Interviewer: The target is a phage abortive infection protein from Mucilaginibacter, possibly just one domain of it: MESNQIAWLTSLAGLAGALLTQLMTGLFSYVNDRRKQQLDLQKDYRNKRTEIGENFYFMNGELMAMIKKNIAYWHTRLDYRSDAALNFLRQEMDRLDAYQTKLHNENWKYNLIGIYFDTPYDFGEMLEDNKRSHELYLKVLDQSDIIRRTLPQERDDLYPEYQAALKRLCEHYQLIYEKMGTNMKAVKSALVAGFEL

The starting binder is a 123-residue nanobody: QVQLVETGGGLVQPGGSLRLSCTASGFTVSDYVMNWVRQAPGKGLEWLSGINHKSGFTYYVDSVKGRFTISRDNAKNTLYLQMNSLQPDDTAVYFCARIQFIKGTGGDAELYWGQGTQVTVSS

Where do they meet?

Designer: At a mostly helical site, centred on target residues Arg34 to Arg49 and Leu112 to Leu127. Numbering is sequential along each chain, not an antibody scheme. Structures and binding effects alike are computed rather than measured, with a model scoring each interface.

Interviewer: The first mutant changes Lys103 to Pro and Leu111 to Ile, both in CDR3. What happens?

Designer: Lys103 has no steady partner, while Leu111 lies against target Leu41, Gln42 and Tyr45, its backbone hydrogen-bonded to Gln38. The pair is predicted to be neutral, so the start remains the working design. Ile111 keeps those contacts, probably because it is similarly sized and hydrophobic, and Pro103 gains none.

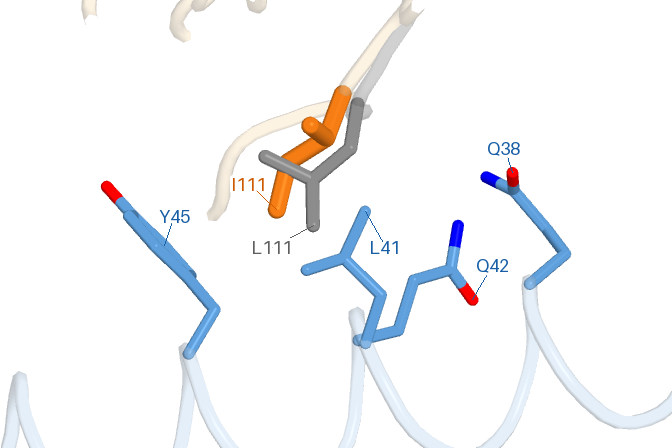
Leu111 to Ile, with the old side chain gray, the new one orange, and target Gln38, Leu41, Gln42 and Tyr45 blue. Here and below, any dashes link polar atoms that lie close in one sampled model; the description keeps to bonds found in a majority of the models.

Interviewer: What about Asn52 to Asp, in CDR2?

Designer: Asn52 hydrogen-bonds to the backbone of target Gly114. The mutant is about level by the score and is set aside. Asp52 puts a like charge near target Asp122, and binder Asp108 loses its salt bridge to target Arg46. The contacts don't explain why this is tolerated.

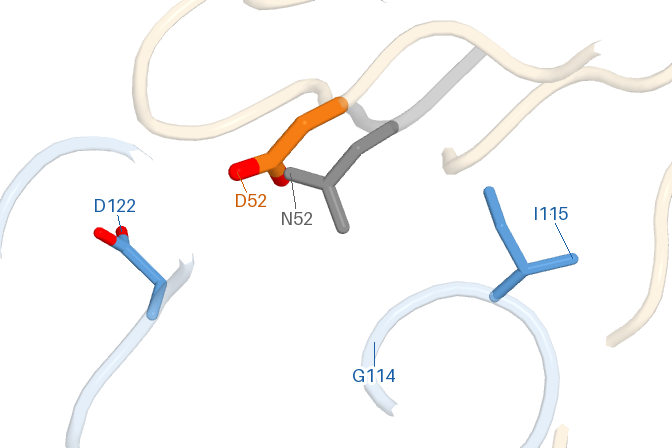
Asn52 to Asp, beside target Gly114, Ile115 and Asp122.

Interviewer: And Asp31 to Ser, in CDR1?

Designer: Asp31 makes no lasting contact with the target. The edit is predicted to be neutral and is not kept. The mutant's placement is uncertain, but the result suggests a peripheral position.

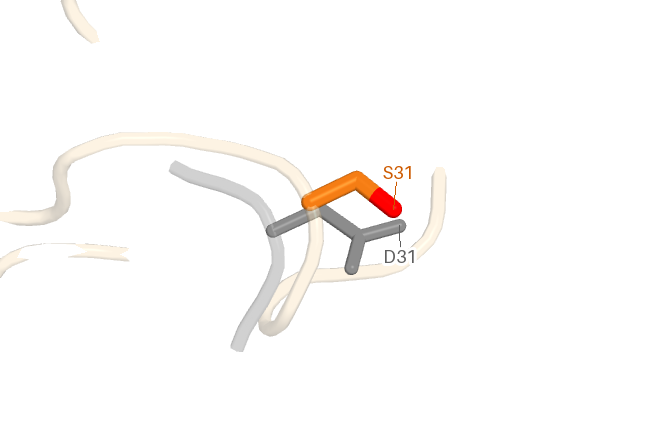
Asp31 to Ser, with no target residue close enough to draw.

Interviewer: How does Ser55 to Arg fare?

Designer: This CDR2 serine hydrogen-bonds to target Asp122. The mutant is comparable by the score, so the working design stands. Arginine could in principle pair with aspartate, but there is no reliable structure to show whether it does.

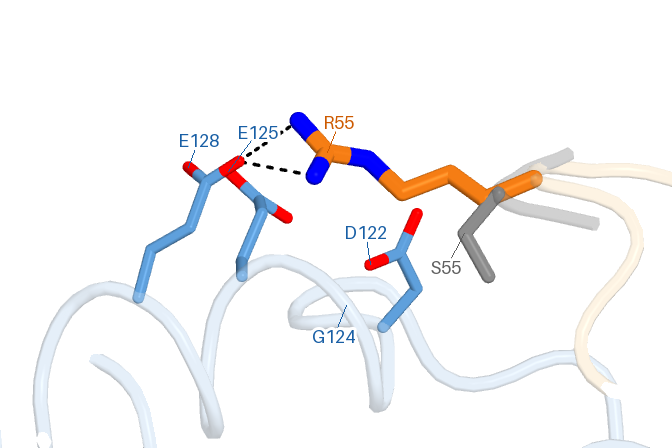
Ser55 to Arg, near target Asp122, Gly124, Glu125 and Glu128.

Interviewer: Suppose Ser55 to Asn comes with Asp108 to Gly.

Designer: Ser55 bonds to target Asp122, and Asp108, in CDR3, forms a salt bridge with target Arg46. Together the edits are predicted to be neutral, and neither is retained. The new contacts are unclear, but glycine cannot form that bridge, so it seems dispensable in this combination.

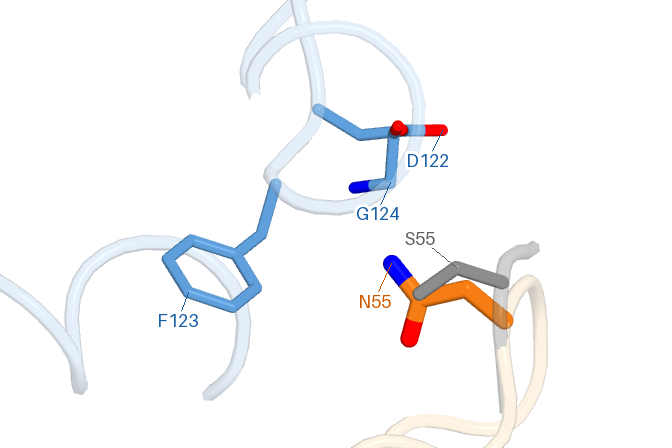
Ser55 to Asn, with target Asp122, Phe123 and Gly124.

Interviewer: What does Gly106 to Pro do?

Designer: The backbone of this CDR3 glycine hydrogen-bonds to target Arg49. The edit is predicted to be neutral and is left out. The loop may tolerate a stiffer residue, though its modelled position is unreliable.

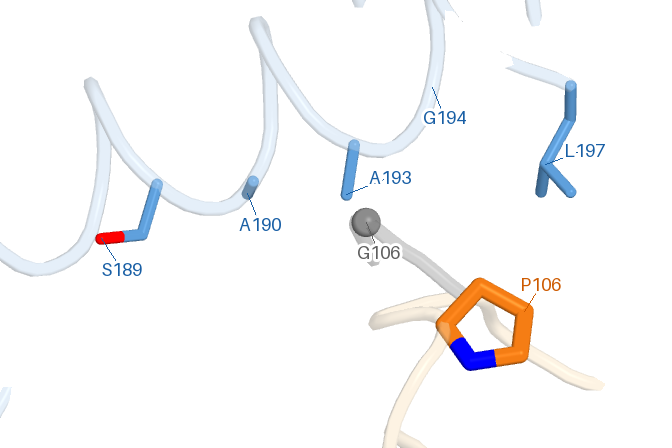
Gly106 to Pro, overlaid on the earlier design's pose, near target Ala193, Gly194 and Leu197.

Interviewer: And Asn52 to Trp with Asp108 to Glu?

Designer: Asn52 bonds to the target's Gly114 backbone, and Asp108 pairs with target Arg46. This mutant is inferior by the score and is dropped. It cannot be placed with confidence. The bulky tryptophan may crowd the site, but neither edit can be blamed alone.

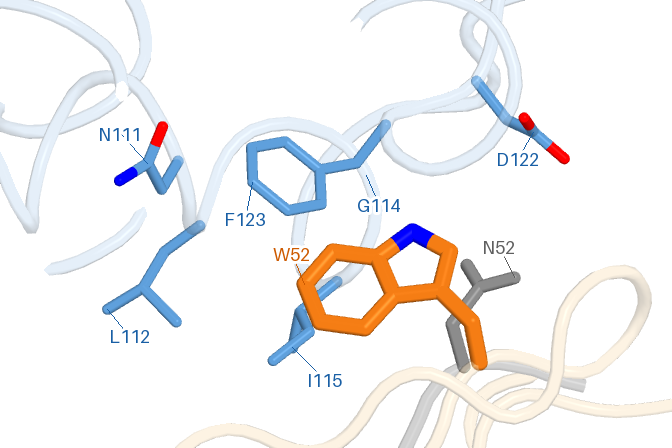
Asn52 to Trp, among target Leu112, Gly114, Ile115, Asp122 and Phe123.

Interviewer: What about Thr105 to Lys, in CDR3?

Designer: Thr105 only grazes target Ala193, Gly194 and Leu197. The edit is predicted to be beneficial, and this mutant becomes the working design. Lys105 has no steady partner, so the contacts leave the gain unexplained.

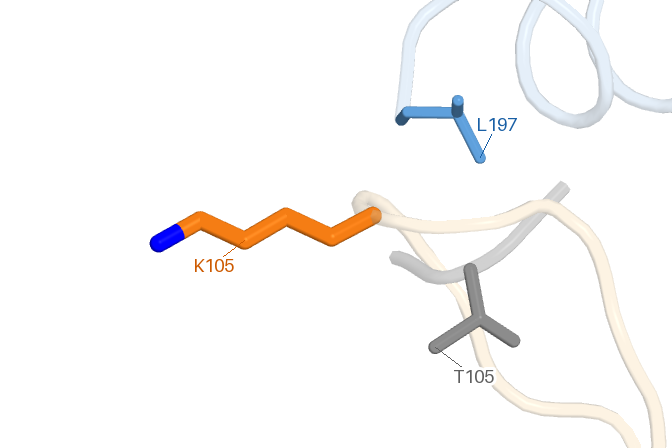
Thr105 to Lys, beside target Leu197.

Interviewer: On that background, what does Ser55 to Thr do?

Designer: Ser55 still hydrogen-bonds to target Asp122. The mutant is about equal by the score, so serine stays. Threonine keeps the bond and rests against Asp122, and binder Tyr59 gains contact with target Gly114 and Phe123. However, binder Val33 loses target Ile115, and binder Lys54 loses its bond to the target's Thr119 backbone. These changes may cancel out.

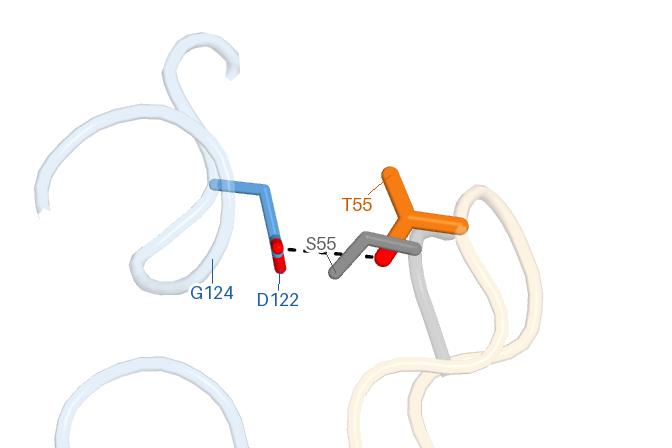
Ser55 to Thr, with target Asp122 and Gly124.

Interviewer: How about Phe57 to Tyr together with Gln100 to Arg?

Designer: Phe57, in CDR2, lies against target Phe123, Gly124 and Leu127, while Gln100, in CDR3, has no stable contact. The mutant is superior by the score, and both edits join the working design. Tyr57 packs against Phe123, Arg100 finds no steady partner, and binder His53 gains a hydrogen bond to target Asp118. That bond may help, but the credit cannot be divided between the edits.

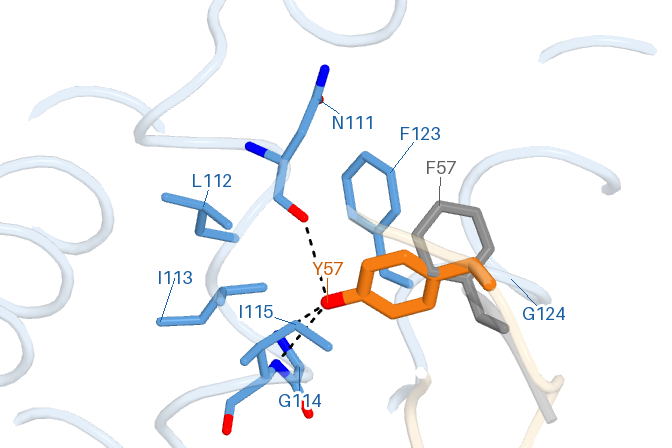
Phe57 to Tyr, near target Asn111 through Ile115, Phe123 and Gly124.

Interviewer: What happens with Ile51 to Tyr?

Designer: Ile51, in CDR2, just brushes target Ile115. The edit is predicted to be strongly deleterious and is rejected. Tyr51 makes no lasting contact. Binder Leu45 trades target Asp40 for Asp44, and binder Tyr59 gains target Phe123, but binder Val37 and Gln39 lose target Leu41 and Gln37, respectively. The larger ring may disturb how the nanobody sits.

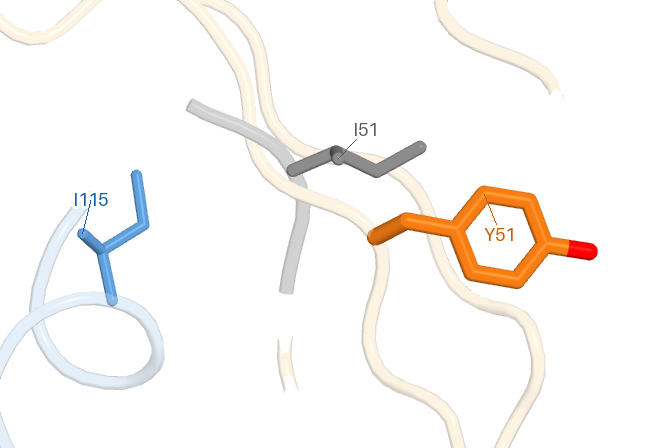
Ile51 to Tyr, beside target Ile115.

Interviewer: And next door, Gly50 to Phe?

Designer: Gly50 also makes only glancing contact with target Ile115. The mutant is far inferior by the score, so glycine stays. No dependable structure emerges, but there is plausibly too little room for a ring.

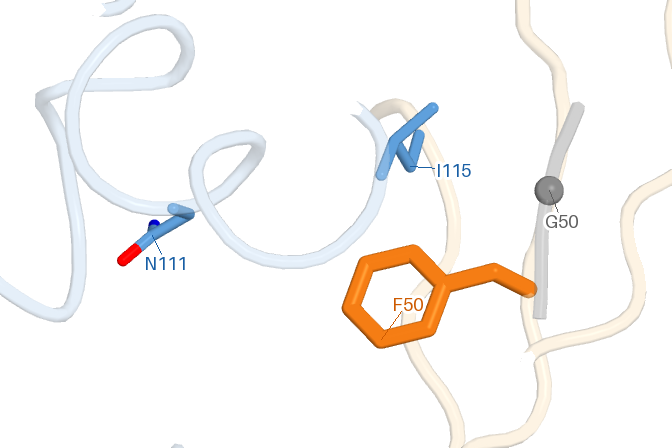
Gly50 to Phe, with target Asn111 and Ile115.

Interviewer: What about Phe101 to Ile, in CDR3?

Designer: Phe101 rests on target Tyr116, Phe117 and Asp118. The edit is predicted to be strongly deleterious and is discarded. Ile101 touches target Tyr45 instead, which binder Trp47 no longer reaches. Hydrogen bonds from binder His53 to target Asp118 and from the binder's Gly107 backbone to target Arg49 also go. A shorter, branched side chain probably cannot replace the flat ring on this aromatic patch.

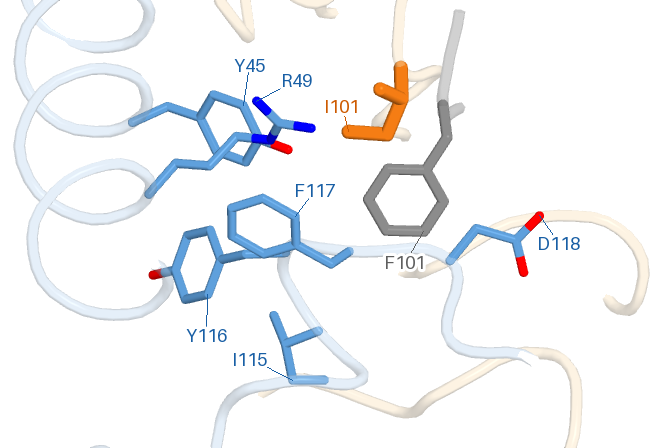
Phe101 to Ile, among target Tyr45, Arg49, Tyr116, Phe117 and Asp118.

Interviewer: How does Ala109 to Val fare?

Designer: Ala109, in CDR3, sits against target Tyr45. The mutant is far superior by the score and becomes the working design. Val109 packs against target Gln42, Tyr45 and Arg46, and its backbone hydrogen-bonds to Gln42. The binder also shifts: its Trp47 moves from target Leu41 to Leu112 and Ile115, and its Tyr59 gains target Asn111, while its Val37 and Leu45 lose target Leu41 and Asp40, respectively. Valine's extra methyl groups likely fill space along the helix, and the new seating may contribute.

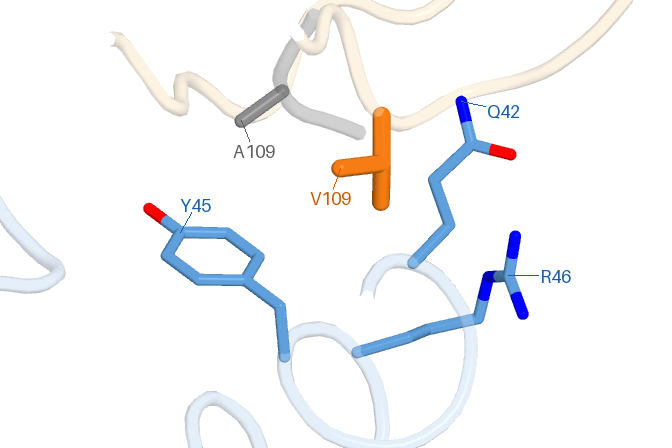
Ala109 to Val, with the old binder overlaid on the new pose, beside target Gln42, Tyr45 and Arg46.

Interviewer: What does Gly50 to Asp do from there?

Designer: Gly50 still only skims target Ile115. The edit is predicted to be deleterious and is not adopted. Asp50 presses against Ile115, binder Trp47 loses target Leu112 and Ile115, and binder Lys54 loses its bond to target Thr119. As with phenylalanine, crowding seems likely, here with a charge beside a hydrophobic residue.

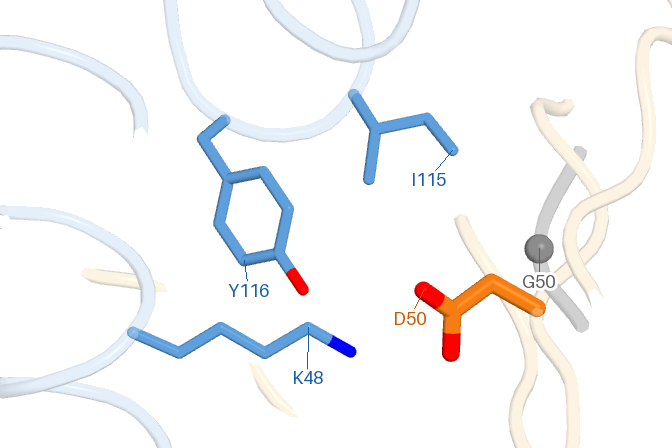
Gly50 to Asp, near target Lys48, Ile115 and Tyr116.

Interviewer: And Lys54 to Leu with Lys103 to Phe?

Designer: Lys54, in CDR2, forms a salt bridge with target Asp118 and bonds to the Thr119 backbone. Binder Lys103 now bonds to the target's Glu196 backbone and leans on Leu197. The mutant is far inferior by the score and is dropped. Its geometry is uncertain. Hydrophobic side chains cannot supply those polar bonds, which may explain the loss, though either edit could be responsible.

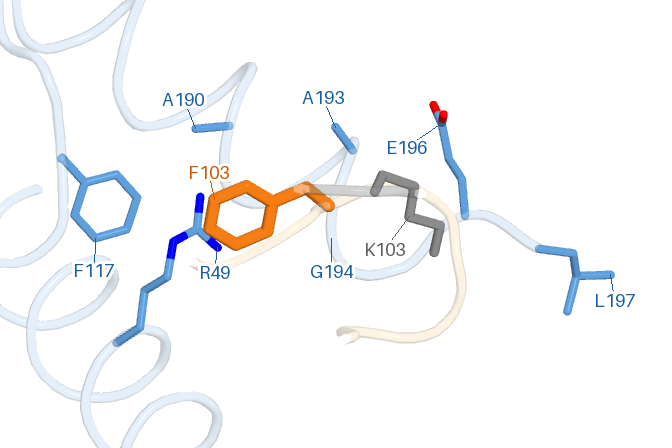
Lys103 to Phe, overlaid on the earlier design's pose, near target Arg49, Phe117, Glu196 and Leu197.

Interviewer: Which design ranks highest overall?

Designer: The one carrying Phe57 to Tyr, Gln100 to Arg, Thr105 to Lys and Ala109 to Val. It is far superior to the start by the score, and its interface is predicted with moderate confidence: QVQLVETGGGLVQPGGSLRLSCTASGFTVSDYVMNWVRQAPGKGLEWLSGINHKSGYTYYVDSVKGRFTISRDNAKNTLYLQMNSLQPDDTAVYFCARIRFIKGKGGDVELYWGQGTQVTVSS

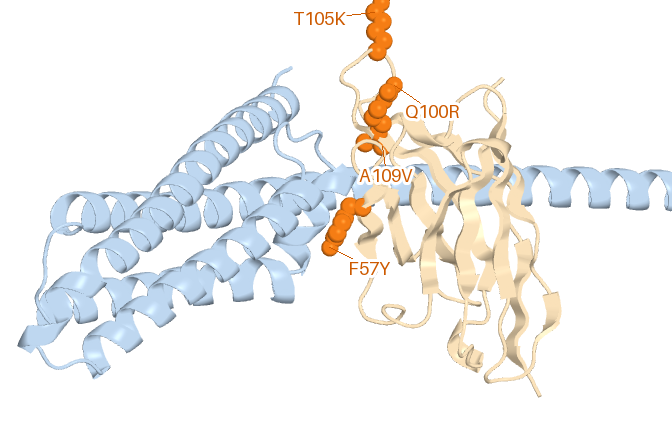
The whole complex, with the target pale blue, the binder pale orange, and side chains that differ from the start as orange spheres.

Interviewer: So what does this target want from a binder?

Designer: The predictions favor hydrophobic packing edged with polar bonds. Along the target helix from Arg34 to Arg49, that comes from binder Leu45, Ile99, Val109, Leu111 and Trp113. Valine is much preferred to alanine at 109, and isoleucine appears acceptable at 111. The binder's aromatic Trp47 and Tyr59 cover target Leu112 and Ile115, while a ring at binder position 57 meets target Phe123 and Leu127.

For the polar bonds, the predictions favor keeping binder Lys54 and Lys103, facing target Asp118 and the Glu196 backbone, although that evidence comes from replacing both together. Binder positions 31, 55 and 106 look tolerant. The predictions also favor Lys105, and Tyr57 with Arg100, for less clear reasons. They disfavor bulk or negative charge at binder Gly50, tyrosine in place of Ile51, isoleucine in place of Phe101, and Trp52 combined with Glu108.